# Nanobody substitutions against a TauD/TfdA-like protein

The site on this TauD/TfdA-like domain-containing protein from Acidimicrobiales poses a mixed chemical problem. Its loops and strands present aromatic rings, proline and methionine among polar groups, while a helical stretch nearby is acidic. A binder has to cover the nonpolar surface without stranding charges or hydrogen-bonding groups. All structures and binding effects here are computed predictions, not experimental results.

Target sequence: MTPAAWKITPLGAALGARVEGVDLRSLSDEAWEAVDVLFSEYLVLAFPDQSLTPAQHVAIGEHFGDPFLHPFLTPIPEHPAILEVLKEEHEIGTFGGEHWHCDISFQSPPAAVSLLLGHEIPPIGGDTLFANQFSAYETLSPQLQDLLEGLQAEHCYPNMAAAPTTAARHPLVRVHPVSGRKAIFVNSAFVSKIDGLADDESDMLLAMLEKHQTRTEFIIRVGWSPGQVLIWDNRATLHYAMNDYPGHRRRLQRVTAMERP

Starting nanobody (VHH): DVQLVESGGGLVQPGGSLRLSCAASESIAGFFFMAWYRQGPGEQRELVAVIASGGGSKYADSVKGRFTISRDNAKNMVYLLMSNLRPEDTAVYYCNRFQRRPWGQGTQVTVSS

Modelled complex:
Amino acid sequence: MTPAAWKITPLGAALGARVEGVDLRSLSDEAWEAVDVLFSEYLVLAFPDQSLTPAQHVAIGEHFGDPFLHPFLTPIPEHPAILEVLKEEHEIGTFGGEHWHCDISFQSPPAAVSLLLGHEIPPIGGDTLFANQFSAYETLSPQLQDLLEGLQAEHCYPNMAAAPTTAARHPLVRVHPVSGRKAIFVNSAFVSKIDGLADDESDMLLAMLEKHQTRTEFIIRVGWSPGQVLIWDNRATLHYAMNDYPGHRRRLQRVTAMERP
Amino acid sequence: DVQLVESGGGLVQPGGSLRLSCAASESIAGFFFMAWYRQGPGEQRELVAVIASGGGSKYADSVKGRFTISRDNAKNMVYLLMSNLRPEDTAVYYCNRFQRRPWGQGTQVTVSS
């Protein structure tokens, strides 16, 4: 049951809701159950006006899964689970999020939830787009749905130290562990090849999927404010960070929670 | 879709330096990884260096401390600065969007002993 003090505002037809009147620092077990119900329905939740310490940010992420420690990117001091997403005023294209992707699909199990906290936000621009992957699956023809359900892809992350390259195999279609709905689970950041297809067949299918997964009907655009926490489901969404705020600093911090076995 | 053109290779003496360049036909700002690979005669293509969009980089043990990868998203360029070159660094060097087709023609680096 959603607490009466909470104001729930859908962000658009495709997915997403803003949840106002919530202090993420002090949720009861019942309030967390309400958050989980909303999250399952909307896939992306925006919580404005939060005042979180780094430790509180990590603790909130632990509700959704074990914190991911990125093998490649440098975390903020004293908090290995927090990555800073920073673009300085003078930079043009160093942000790196201008690409449809989901987080940490190169792990088994993969990332469940990402939690992004806005610290310094441009007055205009820097929105995050999300694309609903349940809708992407559900709108495919039945024959193409059947084809995809029989396929797996390799998701890779380069680990060049003494450890082996991190990689995981996942089906192109995942059944969401909470809702039972099916989502397309492909992204061009980490997916290298579809198993069992010739190289050119794999390339063509991945290109078709990338175009389909990001059709305008599946997309919302989410604006930022300082203190806003955005929580999203990596199993059922792709996201894209707009780079349209020249001359303005943008600083956020991210925690990623991995699926529990 | 994205075309990648490598340049800057050549013949160099052991201990010398080269700077390889990779020009992309489209914006690379949204590419999560950019990488350099190399392929010696009769060998498989080997990952040499990778740089993430946020600037973190990783290197193969054989080149660590001698090679530096960088990217300039504003210019759609990726670079590999190679120093203290050895004969075993002789190879065709390729720039790539990490494990995705297509591959460019590469640029030949020859380190003569």

Numbering is sequential along each chain and follows no antibody scheme. Each round alters the incumbent, the best design so far, and is compared with it.

## Round 1: G30L and S53V

With G30L in CDR1 and S53V in CDR2, the design ranks about the same. The backbone hydrogen bond from binder G30 to target H99 disappears, and L30 finds no lasting contact. Binder S53 only grazes target T94, whereas V53 rests against target H99. The loss and gain may offset each other, and neither substitution is kept.

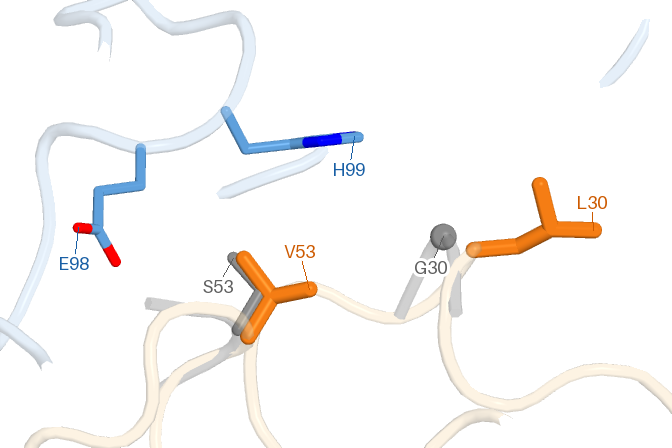
G30L and S53V near target E98 and H99, with the old binder laid onto the new pose; old side chains are gray, new ones orange and target residues blue. In every panel, a dashed line is a polar contact in that particular model; the text counts only contacts that most of the models share.

## Round 2: F33Y and V50W

The predicted effect of F33Y in CDR1 with V50W in CDR2 is strongly negative. In the incumbent, binder F33 lies against target Y157, P158 and F190, and binder V50 against target P158 and M160. The variant has no reliable pose, so its contacts cannot be read. Enlarging both side chains around the same proline may crowd the interface. The pair is dropped.

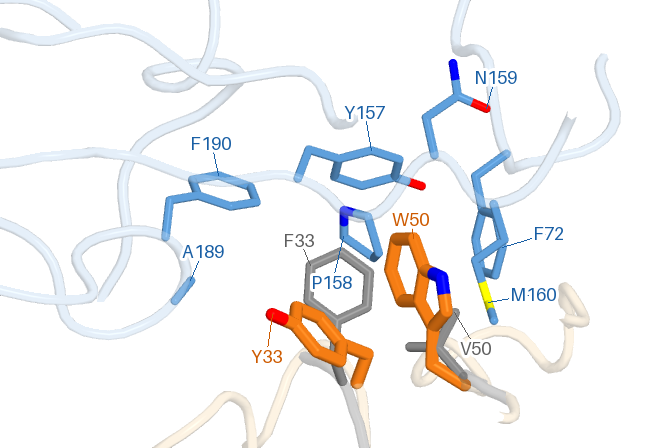
F33Y and V50W laid onto the earlier pose, near target Y157, P158, M160 and F190.

## Round 3: R101Y

R101Y, in CDR3, ranks better and becomes the incumbent. Binder R101 forms salt bridges with target D199 and D203 in the acidic helical stretch. Tyrosine gives these up but lies against target D199, D200 and D203, while the neighboring binder R100 gains contact with target L206 and a salt bridge to target E210. Exposed salt bridges compete with water, so a ring covering this surface may be worth more, especially with an arginine still beside it.

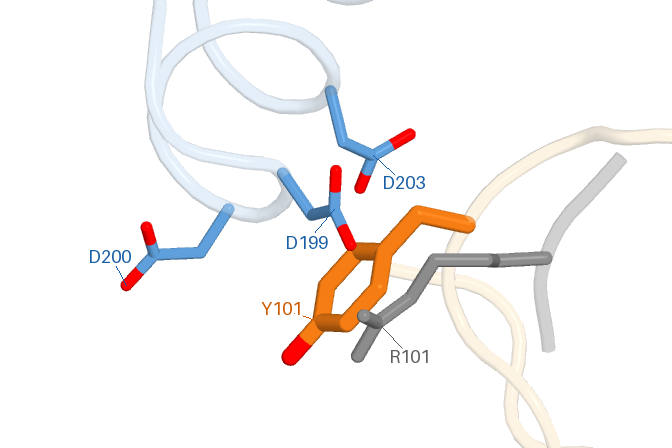
R101Y beside target D199, D200 and D203.

## Round 4: R100F and Y101H

The CDR3 pair R100F and Y101H is inferior by the score and is discarded. Binder R100 touches target S192 and L206 and pairs with target D203 and E210; phenylalanine retains only S192. Binder H101 loses the tyrosine's hold on the aspartates. The pose shifts, bringing binder F33, V50 and A52 onto target F95 and taking binder F32 off target F190. Losing the acidic stretch is a likely cause, though the blame cannot be divided.

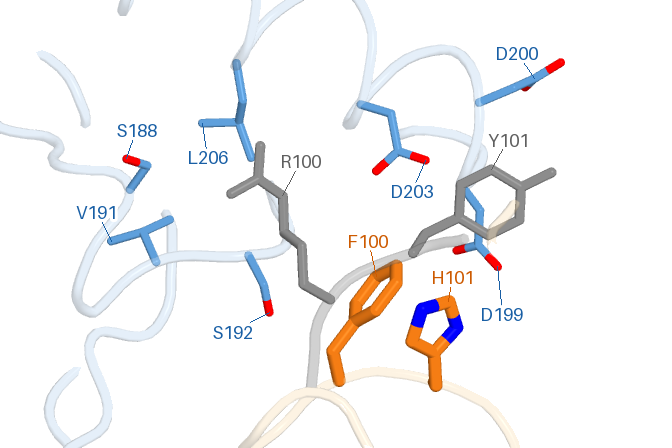
R100F and Y101H near target S192, D199, D200, D203 and L206.

## Round 5: F32L

F32L, in CDR1, is predicted to be damaging. Binder F32 spans target G96, H99, A189 and F190, but leucine reaches only H99 and A189. The binder again slides onto target F95, its F33 leaves target Y157 and F190, and its R100 loses the salt bridge to target E210. Leucine apparently gives up the ring's reach and offers no polar interaction in exchange. The incumbent stays.

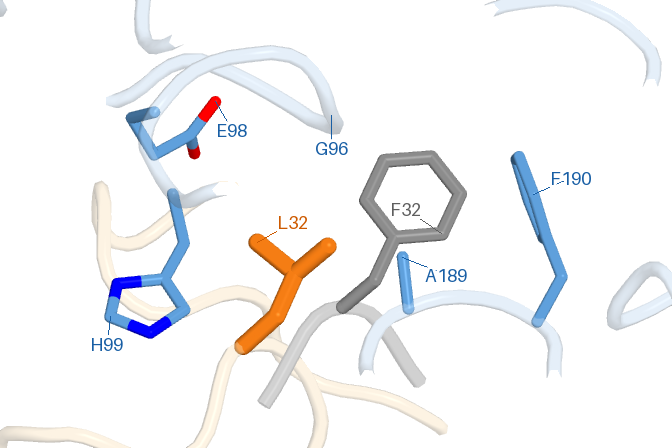
F32L among target G96, H99, A189 and F190.

## Round 6: F33Y

On its own, F33Y ranks worse and is not kept. Binder Y33 retains target P158 but trades Y157 and F190 for F95 and A189. In the shifted pose, binder F32 also leaves target F190. A new backbone hydrogen bond between binder G56 and target T94 does not compensate, nor does separating the like charges of binder D1 and target D203. The added hydroxyl probably fits poorly in this largely nonpolar niche.

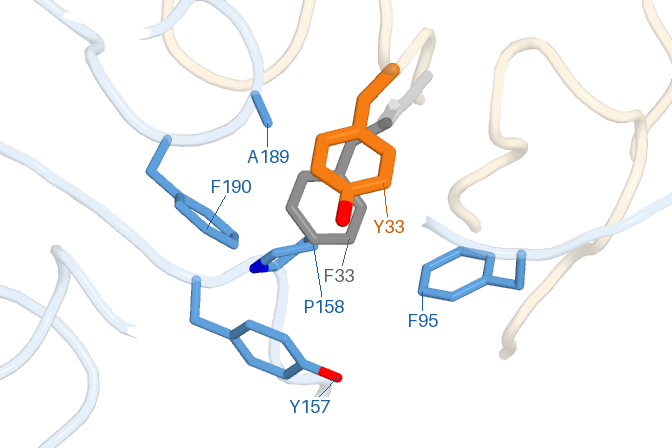
F33Y with target F95, Y157, P158, A189 and F190.

## Round 7: Y59K and R97T

Combining Y59K in CDR2 with R97T in CDR3 has a negative predicted effect, so the incumbent stands. Binder Y59 only brushes target M160, binder R97 only brushes target S188 and E210, and neither replacement holds a contact. Yet the pose moves toward target F95, separating binder F32 from target F190 and binder K58 from target M160. The faint original contacts do not explain this; the residues may help shape the binder's loops.

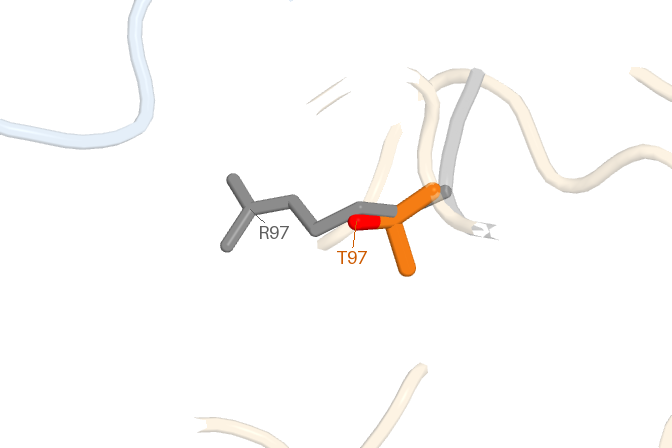
R97T, with the old binder laid onto the new pose and no target residue close enough to draw.

## Round 8: Y59P and R100T

Y59P with R100T ranks far worse and is rejected. No dependable pose emerges. Threonine is short and uncharged, so it cannot reproduce the salt bridges from binder R100 to target D203 and E210. Proline at binder position 59 removes a backbone NH and could distort the end of CDR2. Either substitution might be responsible.

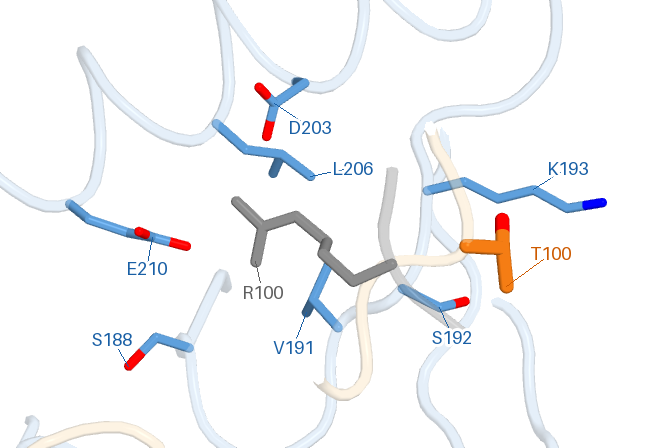
R100T laid onto the earlier pose, near target S192, D203, L206 and E210.

## Round 9: A52E and K58Q

Two CDR2 substitutions, A52E and K58Q, are together predicted to be advantageous, and both are carried forward. Binder A52 has no persistent contact, whereas E52 hydrogen-bonds to target Y157. Binder K58 simply leans on target M160; Q58 touches both P158 and M160 and hydrogen-bonds to their backbone. Glutamine's amide can donate and accept, which suits exposed peptide groups. The new bonds plausibly secure the edge of the nonpolar patch, but their separate contributions are unknown.

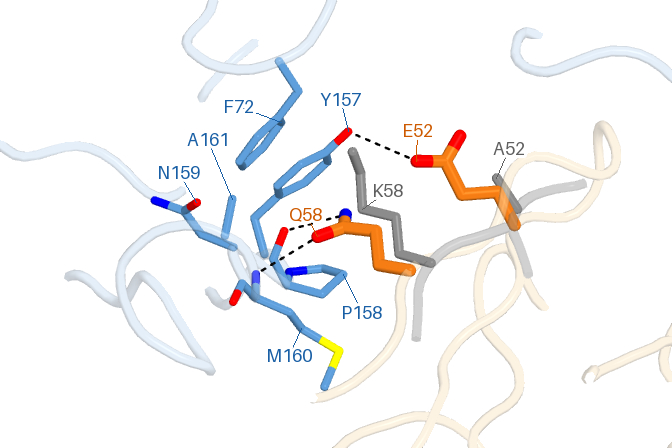
A52E and K58Q beside target Y157, P158 and M160.

## Round 10: F32E and G56I

The variant with F32E in CDR1 and G56I in CDR2 is superior by the score and takes over as incumbent. Binder E32 gives up the ring's contacts with target G96 and F190, but stays against H99 and A189 and hydrogen-bonds to H99, which leucine cannot do with its side chain. Binder I56 reaches target L73, where glycine has no stable contact. Binder Q58 moves its nonpolar contact from target P158 to F72, and binder N73, in the framework, hydrogen-bonds to target T94. Position 32 evidently need not be aromatic here, although the gain could come from either substitution.

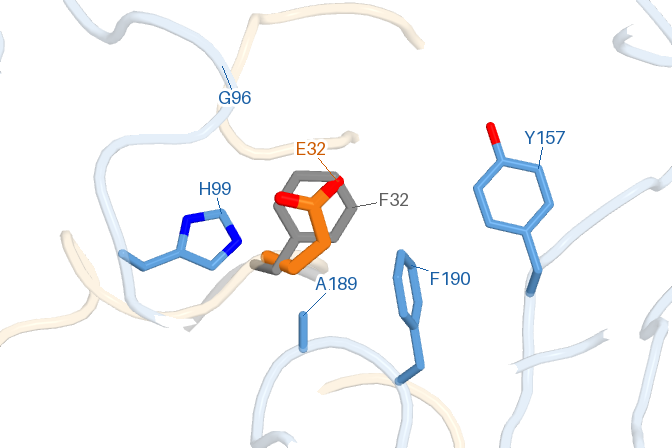
F32E near target G96, H99, A189 and F190.

## Round 11: A29S and Q99K

A29S in CDR1 with Q99K in CDR3 is predicted to be tolerated, without benefit, and is not adopted. Binder position 29 stays peripheral, skimming target E98 and, as serine, also H99. Binder Q99 hardly meets target T165 and S192, while K99 forms a salt bridge with target E154 and touches C156. Elsewhere, binder E52 and N73 settle against target Y157 and T94, but binder Q58 leaves target F72.

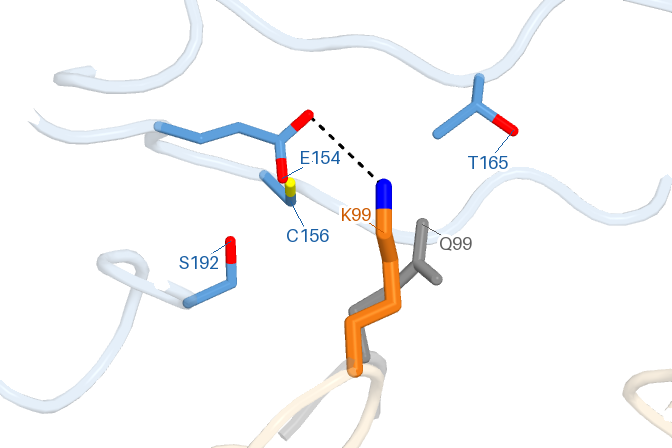
Q99K among target E154, C156, T165 and S192.

## Round 12: F33L and G54Y

The design ranks far worse with F33L in CDR1 and G54Y in CDR2, and both are dropped. Binder L33 keeps target P158 but loses the aromatic partners Y157 and F190. Binder Y54 rests on target G96, where glycine only skirts T94, F95 and G96. The lost ring contacts are a likely cost, though replacing glycine may also strain CDR2.

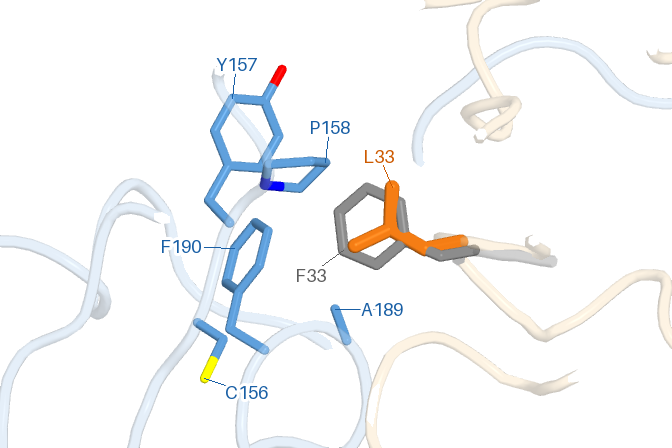
F33L near target Y157, P158 and F190.

## Round 13: R97D and Q99L

R97D and Q99L, both in CDR3, are predicted to be severely damaging and are not retained. The variant cannot be placed with confidence. Binder R97 and Q99 make only glancing contacts, with target S188 and with target T165 and S192 respectively, which do not account for the result. Reversing a charge near an acidic surface, or disturbing the shape of CDR3, might.

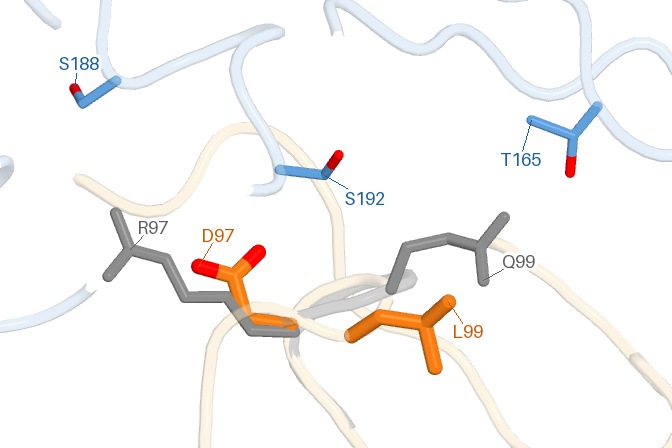
R97D and Q99L laid onto the earlier pose, near target T165, S188 and S192.

## Round 14: Q99K

Q99K alone leaves the ranking essentially unchanged, and the incumbent remains. Binder K99 again replaces glutamine's faint contacts with a salt bridge to target E154 and contact with target C156. The cost of stripping water from the charges may cancel their attraction.

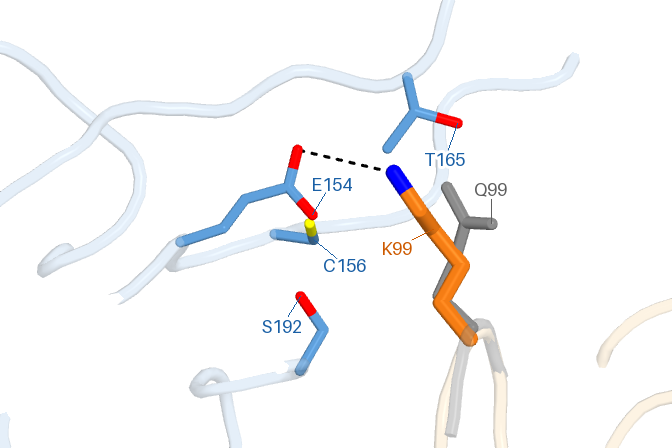
Q99K with target E154, C156, T165 and S192.

## The resulting design

The best design comes from round 10 and carries F32E, A52E, G56I, K58Q and R101Y. It ranks far better than the start, with a confidently predicted interface.

Final sequence: DVQLVESGGGLVQPGGSLRLSCAASESIAGFEFMAWYRQGPGEQRELVAVIESGGISQYADSVKGRFTISRDNAKNMVYLLMSNLRPEDTAVYYCNRFQRYPWGQGTQVTVSS

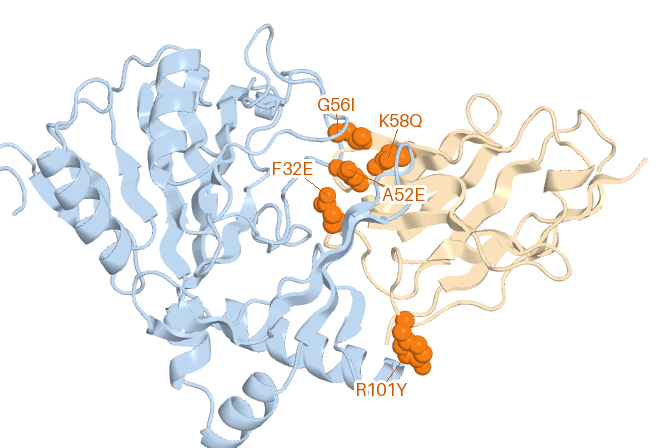
The whole final complex, target pale blue and binder pale orange, with side chains that differ from the start as orange spheres.

## What this target wants from a binder

The predictions favor a nonpolar center on the target's C156–M160 segment and F190, covered by binder F33, L47, V50 and F98. Phenylalanine is preferred at position 33: tyrosine ranks worse alone, and leucine does so in a pair. L47 and F98 are never varied.

Around that center, the predictions favor hydrogen-bonding side chains: binder E32 toward target H99, binder E52 toward target Y157, and binder Q58 toward the target's P158 and M160 backbone. Binder I56 adds nonpolar contact with target L73. All of these arrive in pairs, so their individual worth is uncertain. At the target's aspartates, tyrosine outranks arginine at binder position 101. The adjacent R100, which finally hydrogen-bonds to the backbone of target S188 and V191, appears worth keeping.

The predictions argue against leucine at binder position 32, and suggest caution with tryptophan at 50, tyrosine at 54 and replacements of Y59, R97 or R100, all tested only in pairs. Every variant that slides onto target F95 ranks worse, and an added salt bridge to target E154 brings no predicted gain.